Scientist: The target is a ricin B lectin domain-containing protein, possibly just one domain of it, with this sequence: MQLNEGGKYRLINVEGGTLLDLSKTDDISIVGWENNEGDNQKWILGKNATGQWTFRNVERPTIFLGITTFPGVANSATLQDGTRLAGVPEPIGWDVWPDDDDPVYFRISRPGGFMPDLNVDLANGKPKNGTPIVLWTKKPNTGKKVKKNQLWIFQSVI

The starting design is a helical minibinder of 82 residues: MTEAEKKIEALIDEFKEILEMGLPAEVIAAYAEEYADLIVEVKREAAGDDAFDDDEIREKYLLALNSLMHLYYINWLRRQKQ

Predicted complex (target, then binder):
């Protein structure tokens, strides 16, 4: 499957079955939430100058998929297991690529340079609404007991 | 509360104070990893040398500490709107 620049998508977590959701409560928190057809669950894909993907929220078009940050520090400086994703006013780049073992599903990662490959992860694969979306060290998609909480279906929205 | 639970609560309270210091995000993130490791040490001491899953405990508390960082970030953004 080819992702289209300018295309609009819902992102469905393979383990939890919930969507990547920008919380309407605070316009900041990125959580897993059941499909409610809301525009806050829809993302427009773009490309930055270095060819990385950006994700713009449809409901809040000035908010982009990013990570939790603090004053005076670039977003890339806070990459660790457990880093919360957050809606941010300035786009950051993401790598999006098919899973090696199950390539109908995608992984979303930050290029970590010398750090472990951190993937966008539904915390513990929980289907409960409000479950945190985090960065976490890549988990292999092998074996019967491996959770698929770092695998995503990009569902096109027309 | 157990002695281990009191120590962990104190470590979490220390981390909350660090969040209020206005430090750069990468410094705060390094503290989250350090405090997760300290909590693992407390849990290891309480469990002795028997079956103990360092990675499981570390993952749990690193997620919790990063959730505190996220809450601080939300509150910080709200203050900027004043």
């Amino acid at each position: 499957m080819q992702l289209n620049e300018g295309g609009k998508y819902r992102l469905i977590n393979v383990e939890g079955g919930t969507l990547l959701d920008l919380s309407k409560t605070d316009d900041i928190s990125i959580v897993g939430w059941e499909n409610n057809e809301g525009d806050n669950q829809k993302w427009i894909l773009g490309k930055n100058a270095t060819g990385q993907w950006t994700f713009r929220n449809v409901e809040r078009p000035t908010i982009f998929l990013g990570i939790t940050t603090f004053p005076g520090v670039a977003n890339s400086a806070t990459l660790q297991d457990g880093t919360r994703l957050a809606g941010v006013p300035e786009p950051i780049g993401w790598d999006v690529w098919p899973d090696d073992d199950d390539p109908v599903y995608f992984r979303i990662s930050r290029p970590g340079g010398f750090m472990p490959d951190l993937n966008v992860d539904l915390a513990n694969g929980k289907p409960k609404n409000g479950t945190p979306i985090v960065l976490w060290t890549k988990k292999p998609n092998t074996g019967k007991k491996v959770k698929k909480n770092q695998l995503w279906i990009f569902q096109s929205v027309i | 509360m157990t002695e281990a639970e009191k120590k962990i609560e104190a470590l979490i309270d220390e981390f909350k104070e660090i969040l209020e210091m206005g430090l750069p995000a990468e410094v705060i993130a390094a503290y989250a990893e350090e405090y997760a490791d300290l909590i693992v040490e407390v849990k290891r001491e309480a469990a002795g040398d028997d079956a103990f899953d360092d990675d499981e405990i570390r993952e749990k508390y690193l997620l919790a500490l990063n959730s505190l960082m996220h809450l601080y970030y939300i509150n910080w953004l709200r203050r900027q709107k004043q």

What site does it cover?

Colleague: Mostly target loops, with a few strand residues. The binder's helix 3 reaches from target W136 past Q80 and R84 to I28, while helix 2 sits by target F70 and A77. Nothing here is measured in a lab: the structures are predicted, and each outcome reflects how a model rates the interface. A mutant's changes carry forward only if it beats the running best.

Scientist: What about E to Y at position 33 with H to Q at position 70?

Colleague: Binder E33 rests against target Q80, while H70 hydrogen-bonds to target S29 and T68 and lies against R84. The mutant scores below the starting design, and its placement is uncertain. Glutamine may not reproduce the histidine ring's bonding geometry, though either change could be responsible.

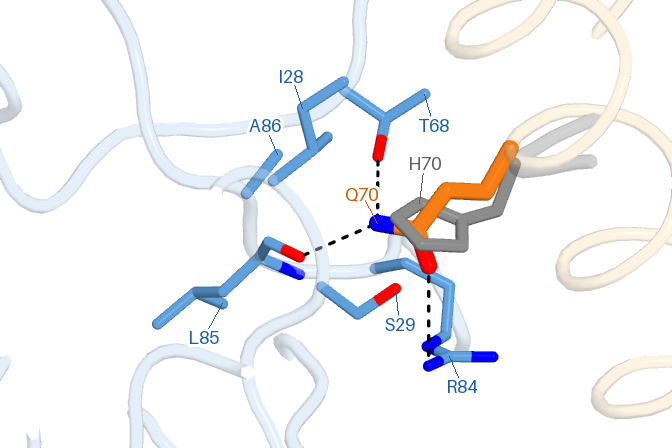
H to Q at position 70 near target S29, T68 and R84, with the old side chain gray, the new one orange and target residues blue. The close-ups each come from a single predicted structure, whose polar contacts are dashed; the text follows the consensus of the predictions, so the two can differ.

Scientist: And N to L at position 66 with R to Y at position 78?

Colleague: Both are on helix 3, where N66 hydrogen-bonds to target Q80 and touches G82, and R78 only grazes target D26. The pair is predicted to be very harmful, leaving no reliable binding arrangement. Leucine's side chain cannot hydrogen-bond, so losing the link to Q80 is a plausible cause.

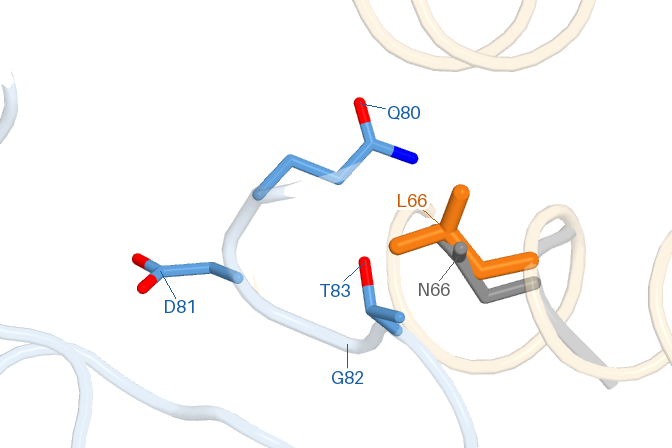
N to L at position 66, overlaid on the earlier pose beside target Q80 and G82.

Scientist: How about N to V at position 66 with H to V at position 70?

Colleague: The original residues supply hydrogen bonds to target Q80, S29 and T68. This mutant comes out far behind in the prediction and cannot be placed with confidence. Valine offers no polar group and suits helices poorly, and both drawbacks may matter.

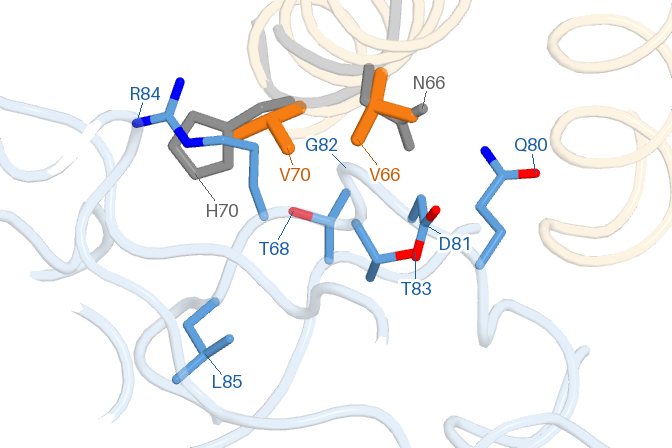
N to V at position 66 and H to V at position 70, overlaid on the earlier pose near target T68, Q80 and R84.

Scientist: What does E to L at position 26 do alongside Y to F at position 73?

Colleague: E26 on helix 2 touches target A77, and Y73 on helix 3 nestles among target I28, T68, T69 and A86. The changes are predicted to diminish binding sharply, with no dependable pose. Phenylalanine keeps the ring, so the missing hydroxyl may matter, but so may the lost glutamate.

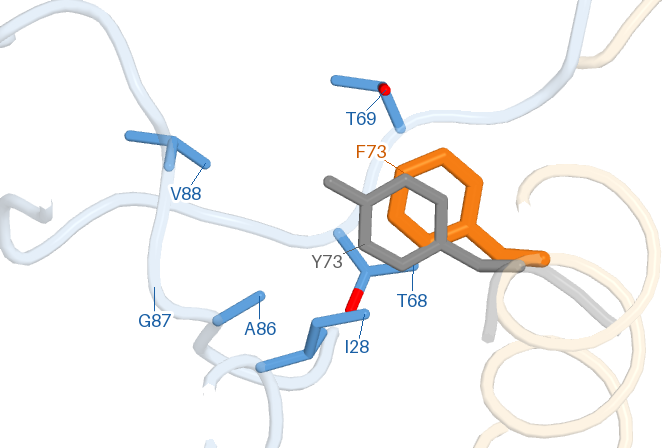
Y to F at position 73 among target I28, T68, T69 and A86.

Scientist: And E to R at position 59 with L to D at position 63?

Colleague: Early in helix 3, E59 leans on target W136 and L63 on target A123. The mutant scores far below the starting design, and its contacts are uncertain. A charge beside a nonpolar alanine is probably costly, and the charge reversal at 59 could add to that.

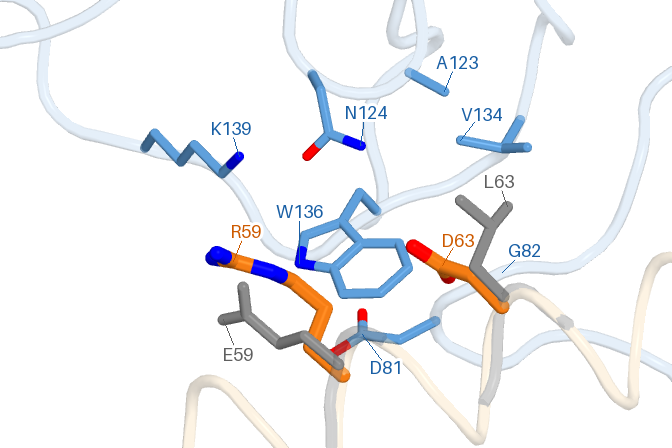
E to R at position 59 and L to D at position 63, overlaid on the earlier pose near target A123 and W136.

Scientist: What about D to E at position 37 with M to F at position 69?

Colleague: D37 on helix 2 has no consistent partner, while M69 on helix 3 meets target F70. This mutant comes out ahead in the prediction and becomes the running best. E37 stays out of the interface, and F69 still meets F70. Binder Y73 now touches F70 too and hydrogen-bonds to the target's T69 backbone, while the backbone of binder A29 bonds to target Q80. Pairing aromatic rings is the likelier explanation, although neither change appears alone.

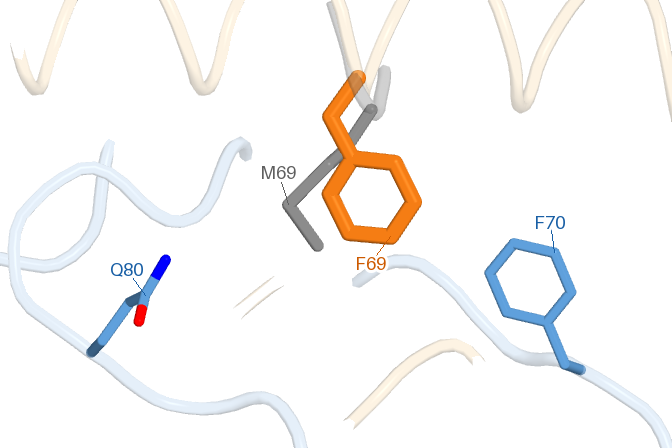
M to F at position 69 beside target F70 and Q80.

Scientist: How does A to L at position 29 fare with I to Y at position 74?

Colleague: Besides that backbone bond, A29 touches target T78, and I74 sits against target I28. The mutant scores far below the running best, without a trustworthy pose. Both replacements are larger, so they may crowd a close fit.

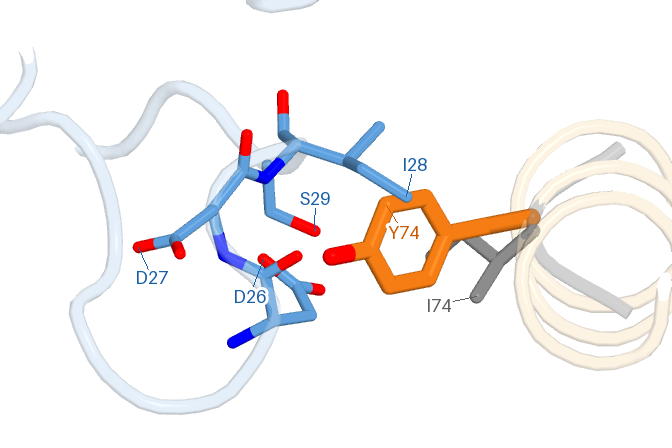
I to Y at position 74, overlaid on the earlier pose near target D26, I28 and S29.

Scientist: And A to V at position 25 with L to F at position 77?

Colleague: A25 on helix 2 contacts target F70, and L77 late in helix 3 contacts target I28. Together the changes are predicted to be harmful. Both contacts survive, and V25 also reaches target T78. Binder E59 gains a salt bridge to target K139, F69 meets target T68, and I74 meets target D26. These added contacts don't explain the decline.

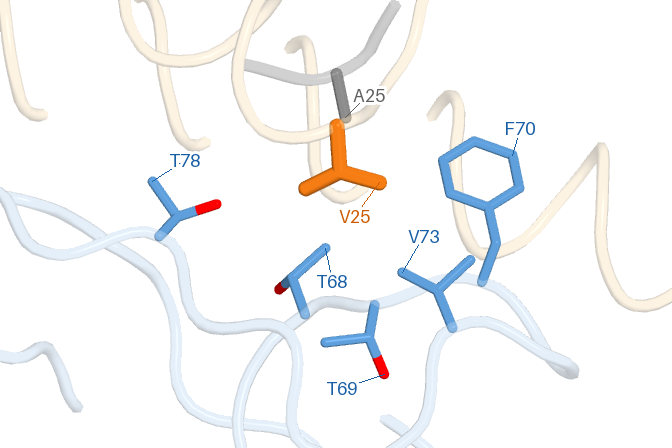
A to V at position 25 near target F70, V73 and T78.

Scientist: What happens with L to A at position 62 and L to D at position 77?

Colleague: In the running best, these leucines cover target W136 and I28, respectively. The prediction puts this mutant far behind and leaves its placement unresolved. Shrinking one leucine and charging the other probably weakens hydrophobic packing at both ends of the site.

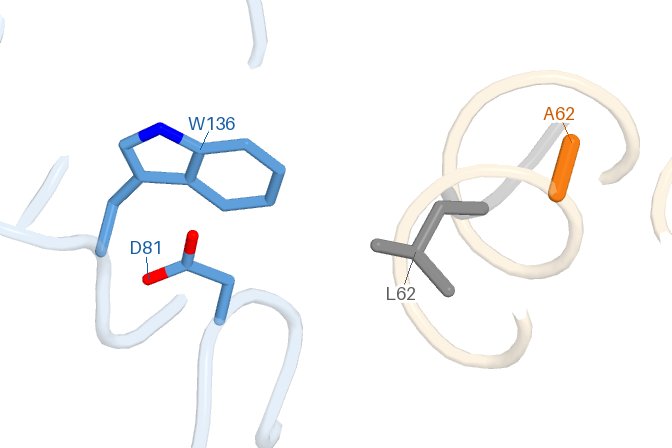
L to A at position 62 beside target D81 and W136.

Scientist: What about E to K at position 33 with K to E at position 43?

Colleague: Both lie on helix 2, where E33 touches target Q80 and K43 has no lasting target contact. The pair is predicted to boost binding greatly, and both changes join the running best. Neither new residue holds a contact with the target. Elsewhere, binder A25 picks up target G72, A29 picks up target F70, and N66 picks up target T83. Binder E26 leaves target A77, and the recently gained hydrogen bonds of A29 and Y73 disappear. Redistributing charge may let the helices settle differently, but the contacts give no clear reason for so large a gain.

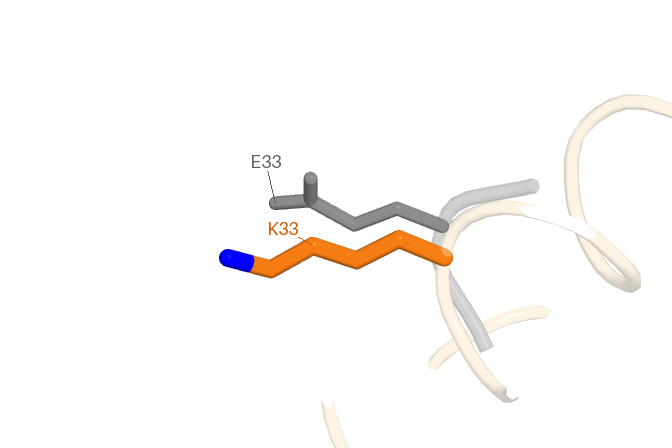
E to K at position 33, with the old binder overlaid on the new pose and no target residue near enough to draw.

Scientist: And R to E at position 58 with Y to W at position 72?

Colleague: On helix 3, R58 now forms a salt bridge with target D81. Y72 lies against target F70 and P71 and hydrogen-bonds to the P71 backbone. This mutant scores below the running best. E58 has no stable partner, and W72 touches target F70 and G72 without that hydrogen bond. Binder H70 gains packing with target S29, and Y73 with target F70, but binder A29 and F69 lose F70 and A25 loses G72. Either the broken salt bridge or the bulkier ring could be to blame.

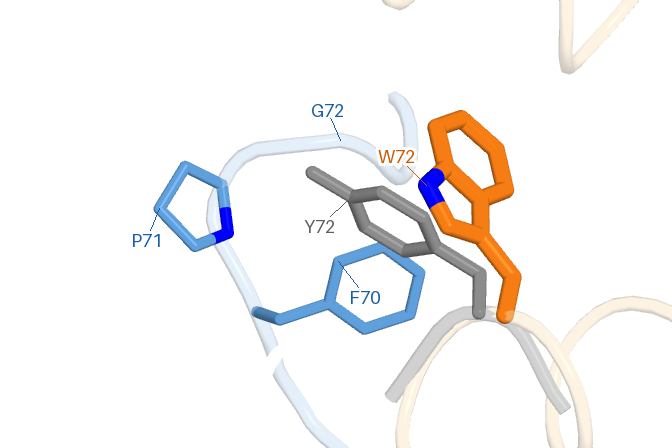
Y to W at position 72 against target F70, P71 and G72.

Scientist: How about L to N at position 63 with Y to T at position 72?

Colleague: L63 rests on target A123 and W136, and Y72 holds target F70 and P71. A large loss of binding is predicted. N63 only brushes target G82, N124 and W136. T72 keeps F70, but both it and binder Y73 lose P71. The more polar replacements probably cover these nonpolar surfaces too poorly.

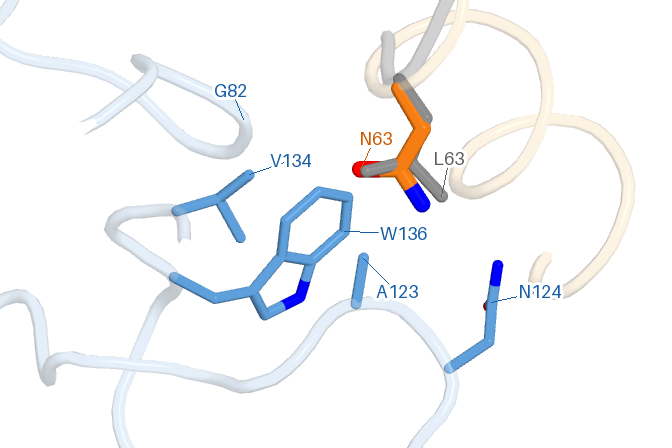
L to N at position 63 near target A123, N124 and W136.

Scientist: What of L to K at position 63 with H to S at position 70?

Colleague: L63 has those same partners, and H70 still bonds to target S29 and T68. The mutant comes out far behind in the prediction, with no convincing pose. Lysine brings charge to a hydrophobic patch, and serine is probably too short to span the histidine's partners.

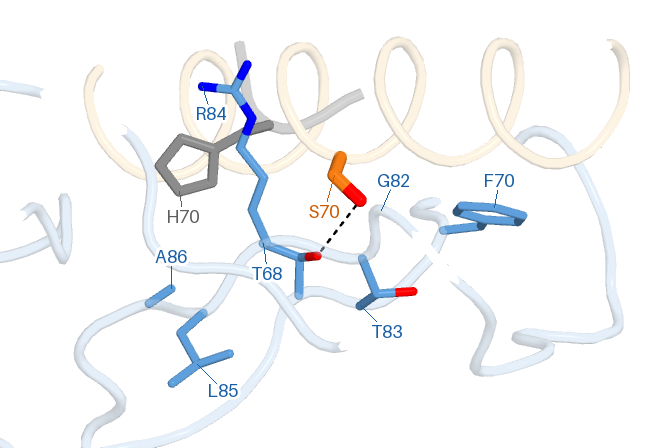
H to S at position 70 near target T68, T83 and R84.

Scientist: And F to E at position 69 with R to K at position 78?

Colleague: Binder F69 presses against target F70, while R78 makes no regular contact. These changes are predicted to be strongly harmful. E69 still touches F70 and K78 remains free, but binder N66 loses its hydrogen bond to target Q80. A carboxylate against an aromatic ring seems a likelier cause than the conservative change at 78.

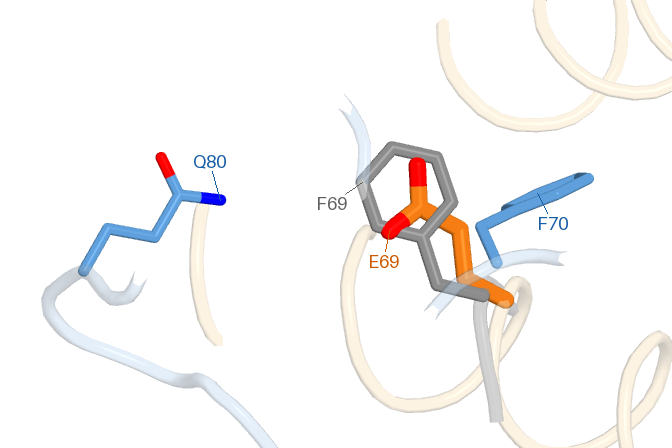
F to E at position 69 beside target F70 and Q80.

Scientist: What does E to I at position 59 do with L to Y at position 63?

Colleague: Both original residues touch target W136, and L63 also meets A123. The mutant scores below the running best. Those contacts persist, and Y63 adds packing with target N124 and a hydrogen bond to its backbone. However, binder S67 loses its bond to target R84, suggesting that a local gain may disturb the middle of the interface.

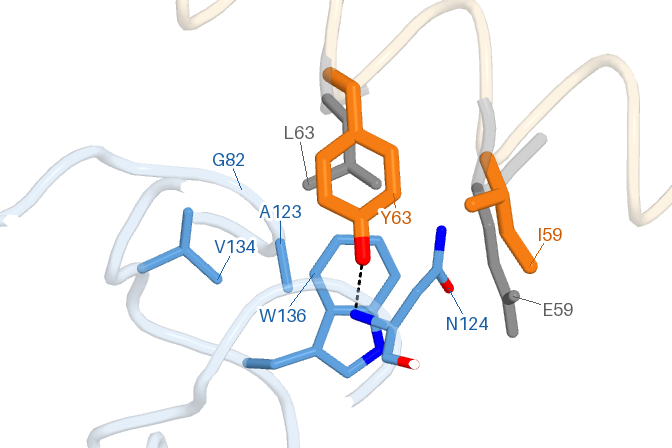
E to I at position 59 and L to Y at position 63 near target A123, N124 and W136.

Scientist: And L to A at position 63 with H to S at position 70?

Colleague: Again, the leucine covers target A123 and W136, and the histidine links target S29 and T68. This pair is predicted to diminish binding greatly, and no pose is dependable. Both side chains shrink, probably giving up packing and hydrogen bonds together.

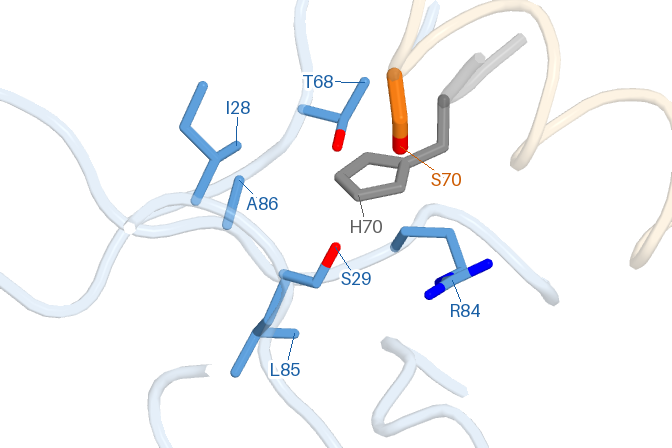
H to S at position 70 near target S29, T68 and R84.

Scientist: Which design is best overall?

Colleague: The one carrying E to K at position 33, D to E at position 37, K to E at position 43 and M to F at position 69. It scores far above the start, with a confidently predicted interface: MTEAEKKIEALIDEFKEILEMGLPAEVIAAYAKEYAELIVEVEREAAGDDAFDDDEIREKYLLALNSLFHLYYINWLRRQKQ

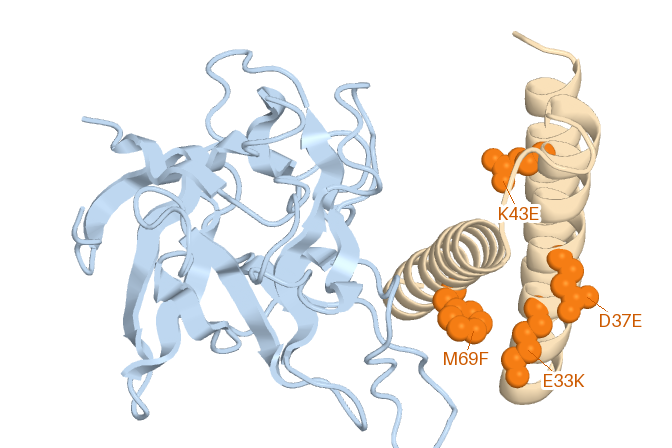
The final complex, with the target pale blue, the binder pale orange and side chains that differ from the start as orange spheres.

Scientist: So what does this target want from a binder?

Colleague: The predictions favor a helix with a polar center and hydrophobic flanks. In the center, binder N66, S67 and H70 hydrogen-bond to target Q80, R84, S29 and T68. On one side, binder E59, L62 and L63 cover target W136, and a positive R58 pairs with target D81. On the other, the binder's aromatic F69, Y72, Y73 and W76 gather around target F70 and P71, while its aliphatic I74 and L77 meet target I28. On helix 2, the predictions favor small alanines at 25 and 29, and lysine at 33 together with glutamate at 43.

They disfavor replacing the central hydrogen-bonding residues, putting charge at 63, 69 or 77, shrinking the leucines, or adding bulk merely to gain contacts. Since every mutant pairs two changes, what each position needs on its own remains an inference.